# Reshaping a nanobody's interface with Gar1

The target is Gar1, an H/ACA RNA-protein complex protein from a TACK group archaeon: MKKLGIVLHKAKSGNIVVKGTEFFKPSLQVYDEKGKRVGFVIETFGPVASPYILVKPTTDRVRKLIGKTLYVKEVADSVEGKGN

The starting binder is a nanobody (VHH) of 126 residues: QVQLVESGGGLVQAGGSLRLSCAVSGRTSSDYNYGWFRQAPGKEREFVAGIDWSEGYPYVADSAKGRFTISRDNAKNSVYLQMDSLKPEDTALYYCAATNGDIVDLFRGRGGYDYWGQGTQVTVSS

Computed backbone of the complex, before any changes:
């Protein structure tokens, strides 16, 4: 699993904002530190060197994710922009 | 709908501080996120800072990092921009703006925002 980033806060939409270090394509599945699926990537935005990643949660326990590290499966395994 | 009124601009010496206020009116003000922009003569309007109203989470442009702080006060229905260590390059007309979009819209420039104030002038002399 590859590190997505650290959860900063919940946005008013109910989506969570993650502080990352690189671009992640939309629809990538997102996992917690225990490998449980917790959502998927909507968008990478903000500064190029330290972008934010917007994640749509698929769990009701969004606030428990704040301050946690989230992960994706290896992006290299999704060659040529194939999403899962 | 929301209405935005900026205040607190003025003339200040380099190295000084200034606090801008944006008074927000309207029944749905908590449904919006807010940003501060600035525009110097002959330049494009640029993002300075933004805030997620619901959580009070601040975002600051790199040019202002460590110098400017954005905050909000639910009771006064207001957004603030505390500006410290001011430089002549900070001289501009400062605008408060509101977006009904997602948090990403804070970063989509002028087109990401639905409502704008009239602006307040900040002039920093050397």
């Amino acid at each position: 699993m590859k590190k997505l980033g650290i959860v900063l806060h919940k946005a008013k939409s109910g989506n969570i904002v993650v502080k990352g270090t690189e671009f992640f394509k939309p629809s990538l599945q997102v996992y917690d530190e225990k490998g449980k699926r917790v959502g998927f990537v909507i968008e990478t935005f903000g500064p190029v060197a330290s972008p934010y990643i917007l994640v749509k949660p698929t769990t009701d326990r969004v606030r428990k994710l704040i301050g946690k590290t989230l992960y994706v499966k290896e992006v290299a395994d999704s060659v040529e922009g194939k999403g899962n | 709908q929301v209405q935005l009124v900026e205040s607190g601009g003025g003339l200040v010496q380099a190295g000084g501080s200034l606090r801008l206020s944006c008074a927000v009116s309207g029944r749905t003000s908590s449904d919006y996120n807010y940003g501060w922009f600035r525009q110097a003569p002959g330049k494009e309007r640029e993002f300075v800072a933004g805030i997620d109203w619901s959580e009070g989470y601040p975002y600051v442009a790199d040019s202002a990092k460590g110098r400017f702080t954005i905050s909000r006060d639910n009771a006064k229905n207001s957004v603030y921009l505390q500006m410290d260590s001011l430089k002549p390059e900070d001289t501009a007309l400062y605008y408060c703006a509101a977006t009904n979009g997602d948090i990403v819209d804070l970063f989509r420039g002028r087109g990401g925002y639905d409502y704008w104030g009239q602006g307040t002038q900040v002039t920093v002399s050397s």

The site combines strand and loop residues of Gar1. The nanobody's CDR2 meets the target's L8, H9, Y52 and R63, while CDR1 reaches the loop residue K12. CDR3 spreads from the target's H9 to S13 stretch across V17 and L54 to E43, F45, G46 and Y52. Residues are numbered sequentially along each chain, without an antibody numbering scheme.

Every structure and binding effect here is a computer prediction, and none is measured. Each design makes one swap in the baseline, the best binder so far, and is compared with it.

## The binder's loops against H9, K12 and E43

The first design is Y57D, in CDR2, where the binder's tyrosine rests against the target's L8 and H9. Should this swap be made, recognition of the target is predicted to deteriorate sharply. The model cannot place the variant reliably. A short, charged aspartate is probably a poor substitute for a broad ring beside a leucine and a histidine.

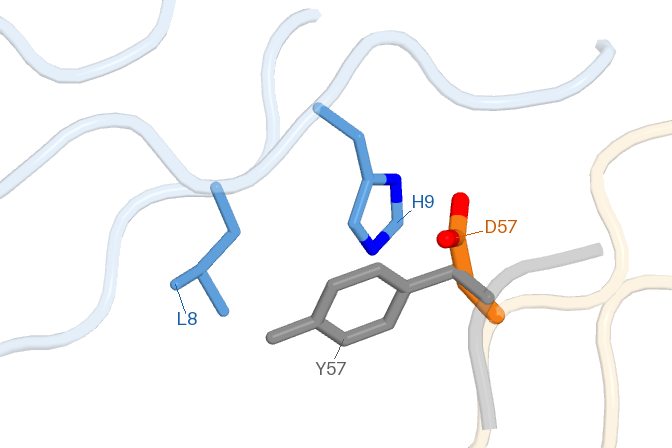
Y57D beside the target's L8 and H9, with the old side chain in gray, the new one in orange and target residues in blue. In every panel, a dashed line is a polar contact in that particular model; the discussion ignores those that don't recur across predictions.

R108L, in CDR3, replaces an arginine that forms a salt bridge with the target's E43. In this variant, the computed interaction is weakened. The leucine settles against the target's F45 and G46, and the binder shifts. Its D102 gains contacts from A11 to S13 on the target, but its I103, V104 and F107 lose touch with A11, E43 and F45, respectively. The new contacts apparently do not repay the lost charge pair and packing.

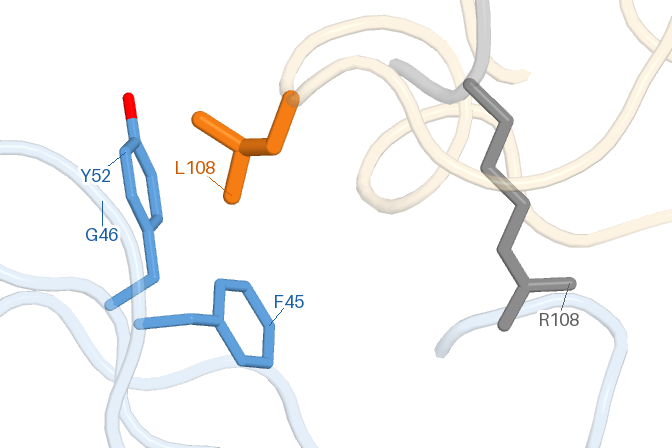
R108L near the target's F45, G46 and Y52, with the old binder laid onto the new pose.

N33A trims a CDR1 asparagine that only grazes the target's K12. It leaves the nanobody a weaker binder in the prediction, with no dependable placement on Gar1. So faint a contact does not explain the loss, though the asparagine might help hold the binder's loops in shape.

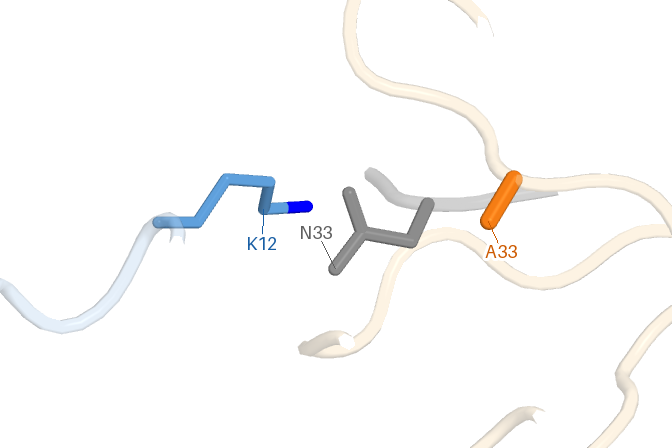
N33A next to the target's K12.

Y59F removes the hydroxyl from a CDR2 tyrosine that hydrogen-bonds to the target's H9 and leans on its Y52. As modelled, this renders the binder far less sticky toward the target. Its position on Gar1 becomes uncertain. Since phenylalanine keeps the ring, the missing hydroxyl and its bond to H9 are the likely cause.

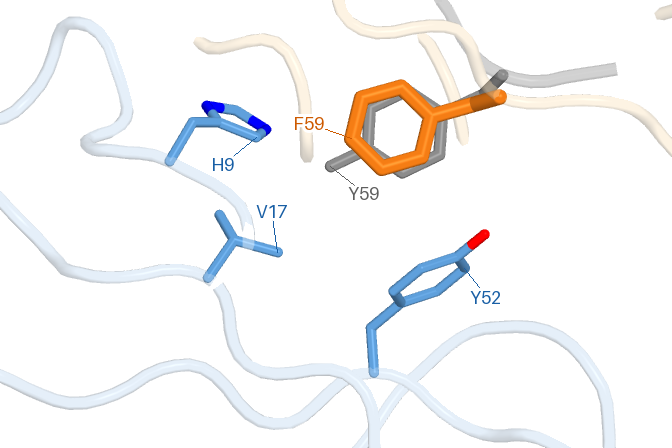
Y59F among the target's H9, V17 and Y52.

R108H puts histidine in place of the CDR3 arginine paired with the target's E43. With this swap, recognition is expected to deteriorate, and no convincing complex emerges. Histidine is shorter than arginine and mostly uncharged at neutral pH, so it probably cannot maintain the salt bridge.

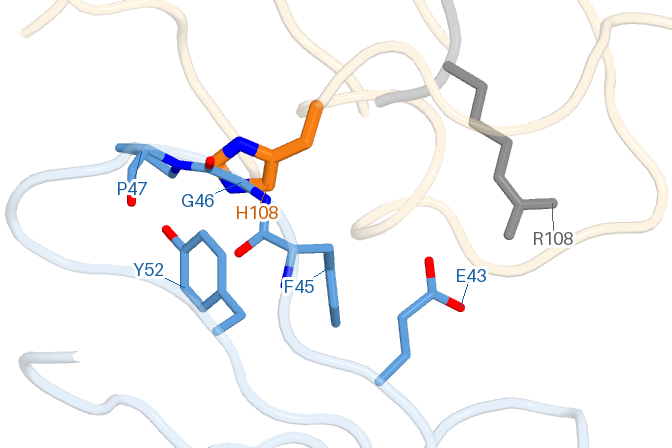
R108H near the target's E43, F45 and Y52, with the variant laid onto the baseline's pose.

## CDR3 and CDR2 at the strands and their edges

V104L lengthens a CDR3 valine that sits against the target's E43, F45 and L54. In the V104L variant, the predicted interaction is weakened. The model does not settle on a binding arrangement. Leucine is hydrophobic like valine, so the trouble may be a lack of room for the longer side chain.

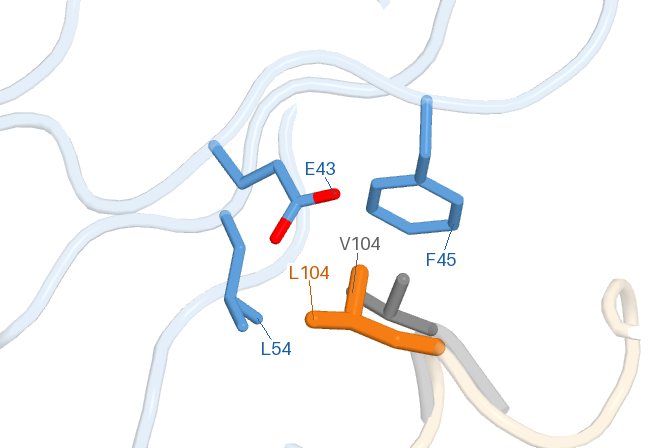
V104L beside the target's E43, F45 and L54.

E55G removes the CDR2 glutamate that makes a salt bridge with the target's R63. It leaves the nanobody a weaker binder by the model's estimate. The glycine has no lasting contact with Gar1. The likely cost is that a polar link disappears with nothing to replace it, and glycine may also loosen the loop.

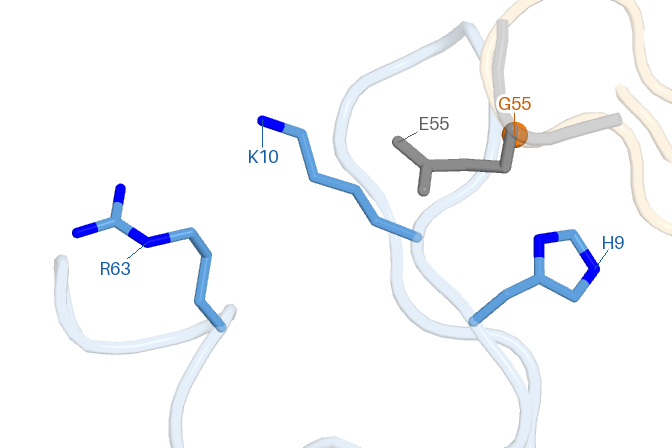
E55G near the target's H9, K10 and R63.

G101P changes a CDR3 glycine that just brushes the target's K12. In the prediction, it renders the binder much less sticky, and the docking becomes unreliable. The small contact says little about why. Glycine allows backbone angles that proline forbids, so the swap may distort a loop whose neighboring N100 and D102 both hydrogen-bond to the target.

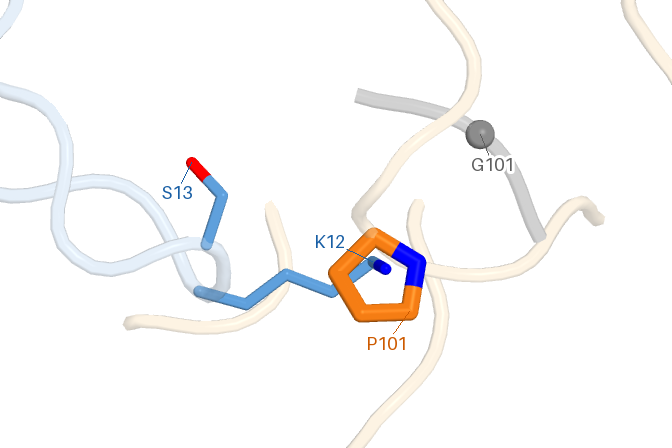
G101P by the target's K12 and S13, with the variant laid onto the baseline's pose.

Y59G takes away the whole side chain of the CDR2 tyrosine that bonds to the target's H9 and touches its Y52. Should it be made, modelled recognition deteriorates severely. No trustworthy pose remains. Glycine supplies neither hydroxyl nor ring, which fits the earlier suggestion that this position needs to reach H9 with a polar group.

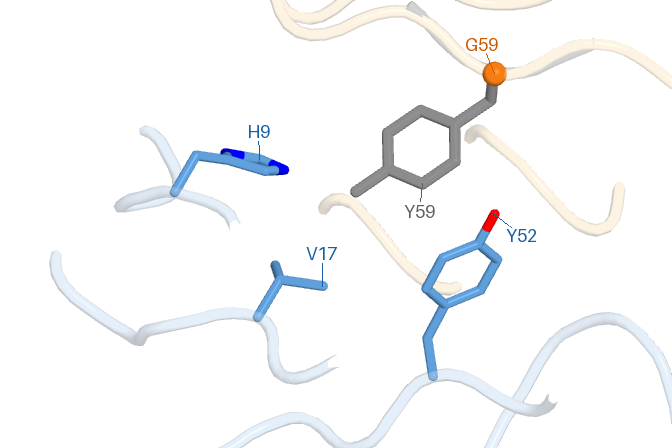
Y59G among the target's H9, V17 and Y52, with the variant laid onto the baseline's pose.

V104W places tryptophan where the binder's valine meets the target's E43, F45 and L54. In this variant, the interaction is predicted to weaken, and the model is unsure where the nanobody sits. Both larger residues tried here fare worse than valine, which points to limited space.

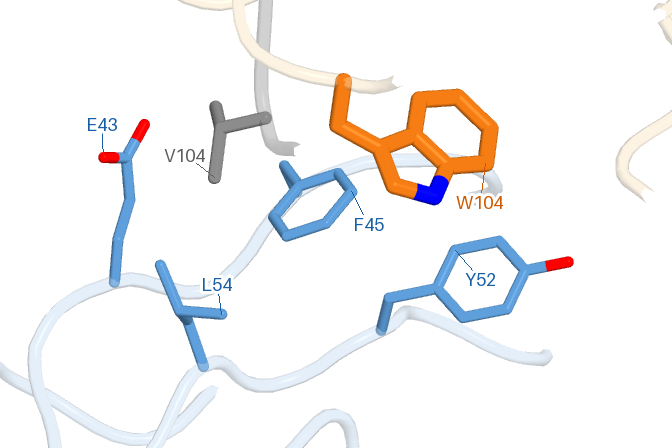
V104W beside the target's E43, F45, Y52 and L54.

## Packing against L8, H9, A11 and F45

Y57F drops the hydroxyl from the CDR2 tyrosine lying against the target's L8 and H9. This leaves the nanobody a stronger predicted binder, and the design becomes the baseline. Phenylalanine touches the same residues, so the contacts alone do not explain the gain. Taken with Y57D, it suggests that the ring does the work, while a polar group may cost something to shield from water here.

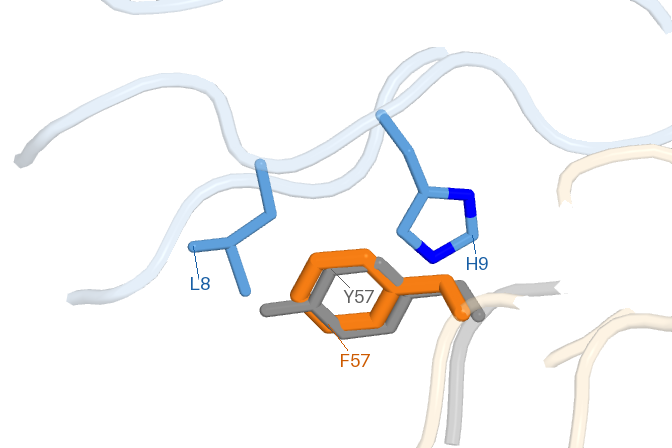
Y57F against the target's L8 and H9.

I103L rearranges a CDR3 isoleucine that, in the new baseline, nestles among the target's H9, A11, V17 and F45. The swap renders the binder far less sticky in the model, which finds no secure placement for it. The two residues match in size and are both hydrophobic, so shape probably matters. Isoleucine branches right next to the backbone, and leucine one carbon farther out.

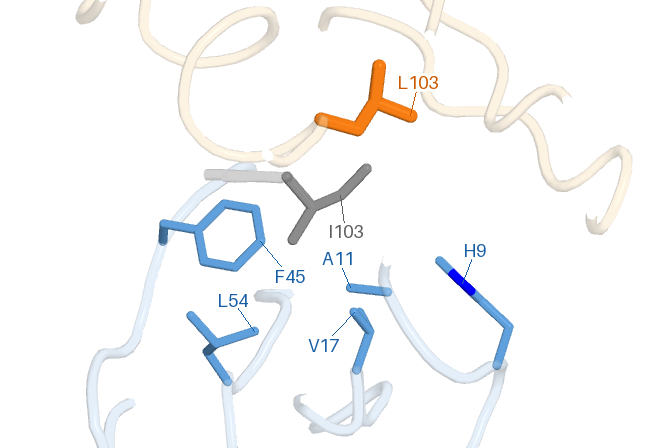
I103L among the target's H9, A11, V17, F45 and L54.

I103Y brings a tyrosine into that same CDR3 position, facing the target's H9, A11, V17 and F45. If it is made, recognition is expected to deteriorate greatly. The bound arrangement is again in doubt. A spot that does not accept leucine plausibly has no room for a long, flat ring with a polar tip.

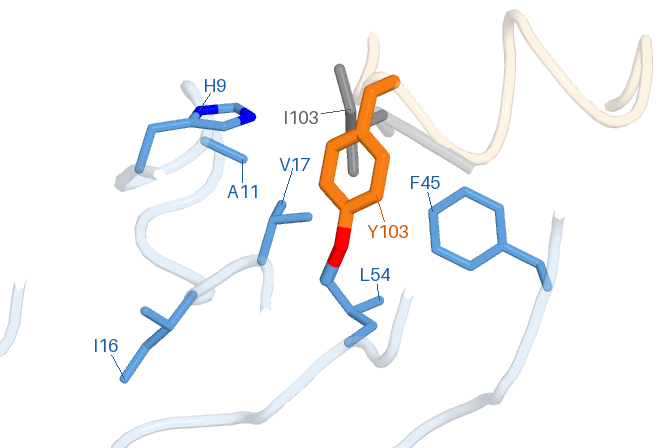
I103Y among the target's H9, A11, V17, F45 and L54.

V104S puts a small polar residue in place of the CDR3 valine, which now touches the target's E43 and F45. In the V104S variant, the computed interaction is strengthened, and the swap joins Y57F in the baseline. Serine keeps both neighbors and adds a hydrogen bond to E43. The binder's D102 also gains a hydrogen bond to the target's N15 and contact with L54, while its N100 loses the backbone bond to K12 and its I103 parts from V17. A small hydroxyl group probably suits this tight spot beside a carboxylate better than hydrophobic bulk does.

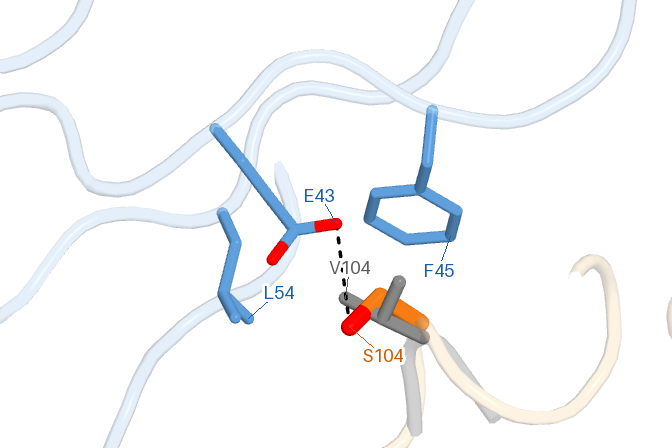
V104S beside the target's E43, F45 and L54.

## Polar links and aromatic rings across the site

E55D shortens the CDR2 glutamate that pairs with the target's R63. It leaves the nanobody a stronger binder in the prediction and is carried into the baseline. The aspartate gives up R63 and hydrogen-bonds to the target's H9 instead. Nearby, the binder's D52 gains a bond to the backbone of the target's K12, and its S54 comes to rest against that lysine. The salt bridge therefore seems dispensable when other contacts replace it, which does not happen with glycine.

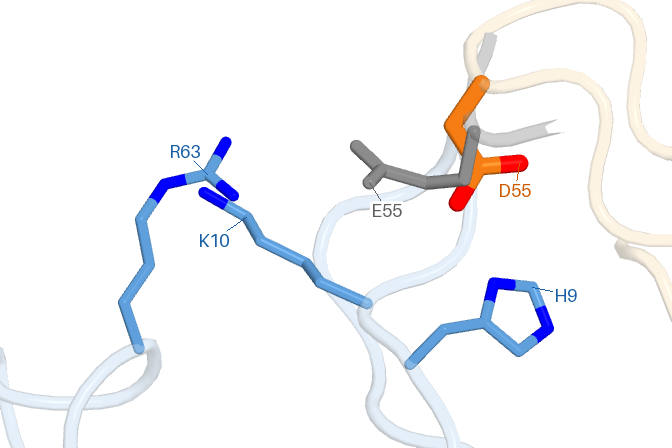
E55D near the target's H9, K10 and R63.

D102Y replaces a CDR3 aspartate that now hydrogen-bonds to the target's S13 and N15 and touches its L54. This renders the binder much less sticky as computed, with no well-defined complex. A compact carboxylate can accept hydrogen bonds from neighboring polar groups, an arrangement that a bulky tyrosine is unlikely to reproduce.

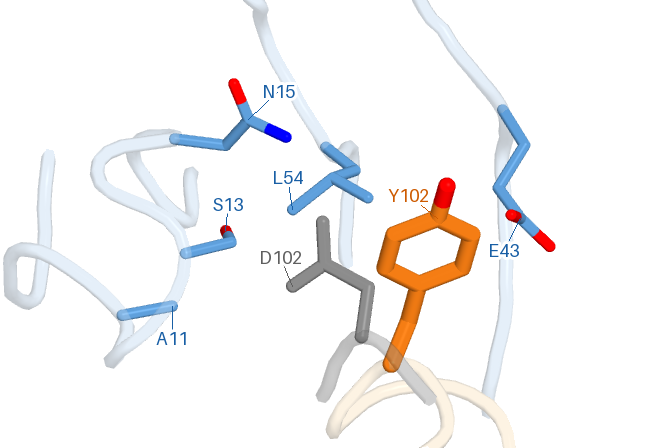
D102Y near the target's S13, N15 and L54, with the variant laid onto the baseline's pose.

R108H returns, now on the baseline carrying Y57F+V104S+E55D, where the binder's arginine still pairs with the target's E43. Should the swap be made here, predicted recognition deteriorates sharply. The variant cannot be positioned with any certainty. The binder's S104 bond to E43 apparently does not stand in for a long, positively charged side chain.

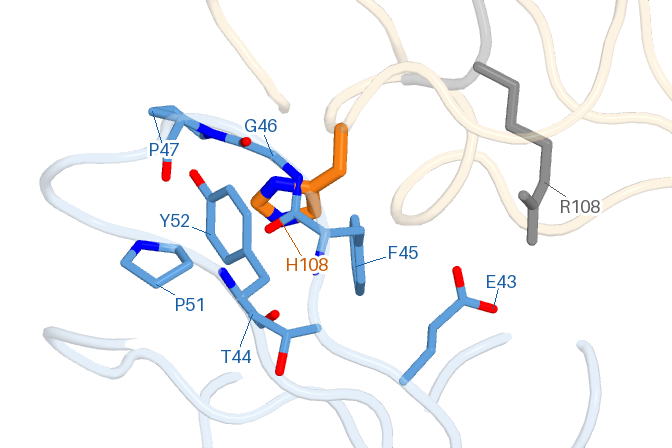
R108H near the target's E43, F45 and Y52, with the variant laid onto the baseline's pose.

Y59F is also repeated on this baseline, where the CDR2 tyrosine bonds to the target's H9 and presses against H9 and Y52. In this variant, the modelled interaction is greatly weakened. The phenylalanine lies against the target's V17 and Y52, and the bond to H9 is gone. The binder's D52 switches its hydrogen bond from the target's K12 backbone to H9, and its D62 meets the target's P47. These adjustments do not seem to compensate for the hydroxyl.

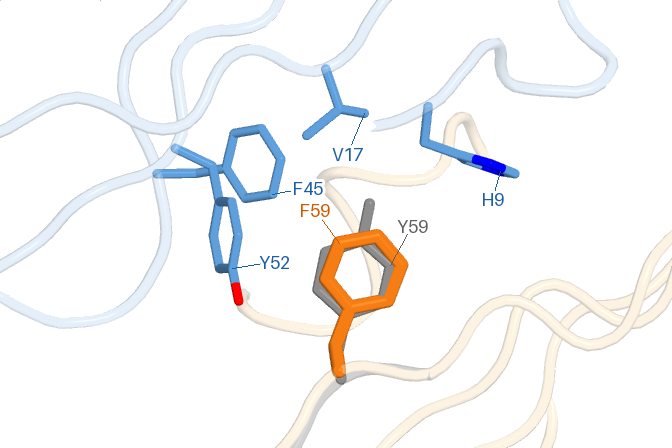
Y59F among the target's H9, V17, F45 and Y52.

F107Y adds a hydroxyl to the CDR3 phenylalanine that covers the target's F45, G46 and Y52. It leaves the nanobody a far weaker binder by prediction. The tyrosine keeps F45 and G46 but loses Y52, and the binder moves. Its D52 and S54 lose their contacts with the target's K12, and its D102 no longer bonds to N15. The hydroxyl probably does not fit this aromatic patch, and accommodating it may disturb distant contacts.

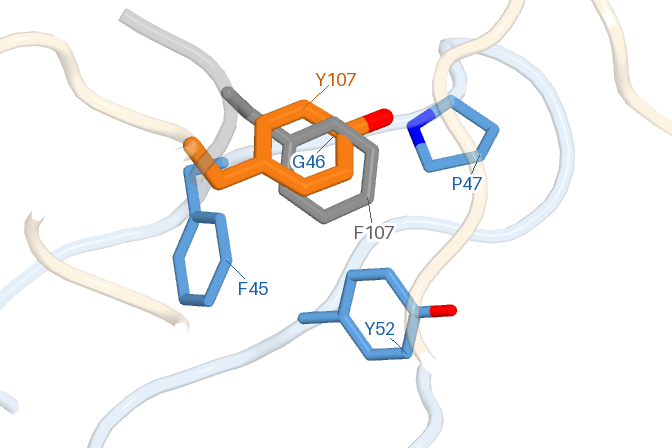
F107Y against the target's F45, G46, P47 and Y52.

## What Gar1 wants from a binder

The best design is Y57F+V104S+E55D. It is predicted to bind far better than the starting nanobody, and its interface is modelled with confidence.

Its sequence is: QVQLVESGGGLVQAGGSLRLSCAVSGRTSSDYNYGWFRQAPGKEREFVAGIDWSDGFPYVADSAKGRFTISRDNAKNSVYLQMDSLKPEDTALYYCAATNGDISDLFRGRGGYDYWGQGTQVTVSS

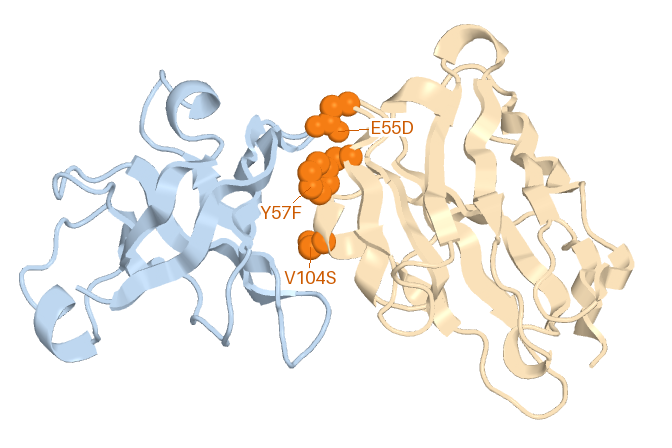
The whole final complex, with the target in pale blue, the binder in pale orange and the side chains that differ from the start as orange spheres.

Around the target's L8, H9 and Y52, the predictions favor two different rings in CDR2: phenylalanine at binder position 57 for packing, and tyrosine at 59 for its hydrogen bond to H9. They also favor a short aspartate at 55 that bonds to H9, while the binder's D31, D52 and S54 hold the target's K12.

In CDR3, they favor aspartate at 102 for the target's S13 and N15, isoleucine at 103 against A11, and a plain phenylalanine at 107 over F45, G46 and Y52. The target's E43 is best served by a small serine at 104 together with a positively charged arginine at 108.

The predictions argue against extra bulk at binder positions 102 to 104, a change of branching at 103, aspartate at 57, glycine at 55 or 59, and leucine or histidine at 108. They also favor keeping the binder's N33 and G101, although these hardly touch the target. Hydroxyls need judging site by site: the model prefers one at 59 and 104, and none at 57 or 107.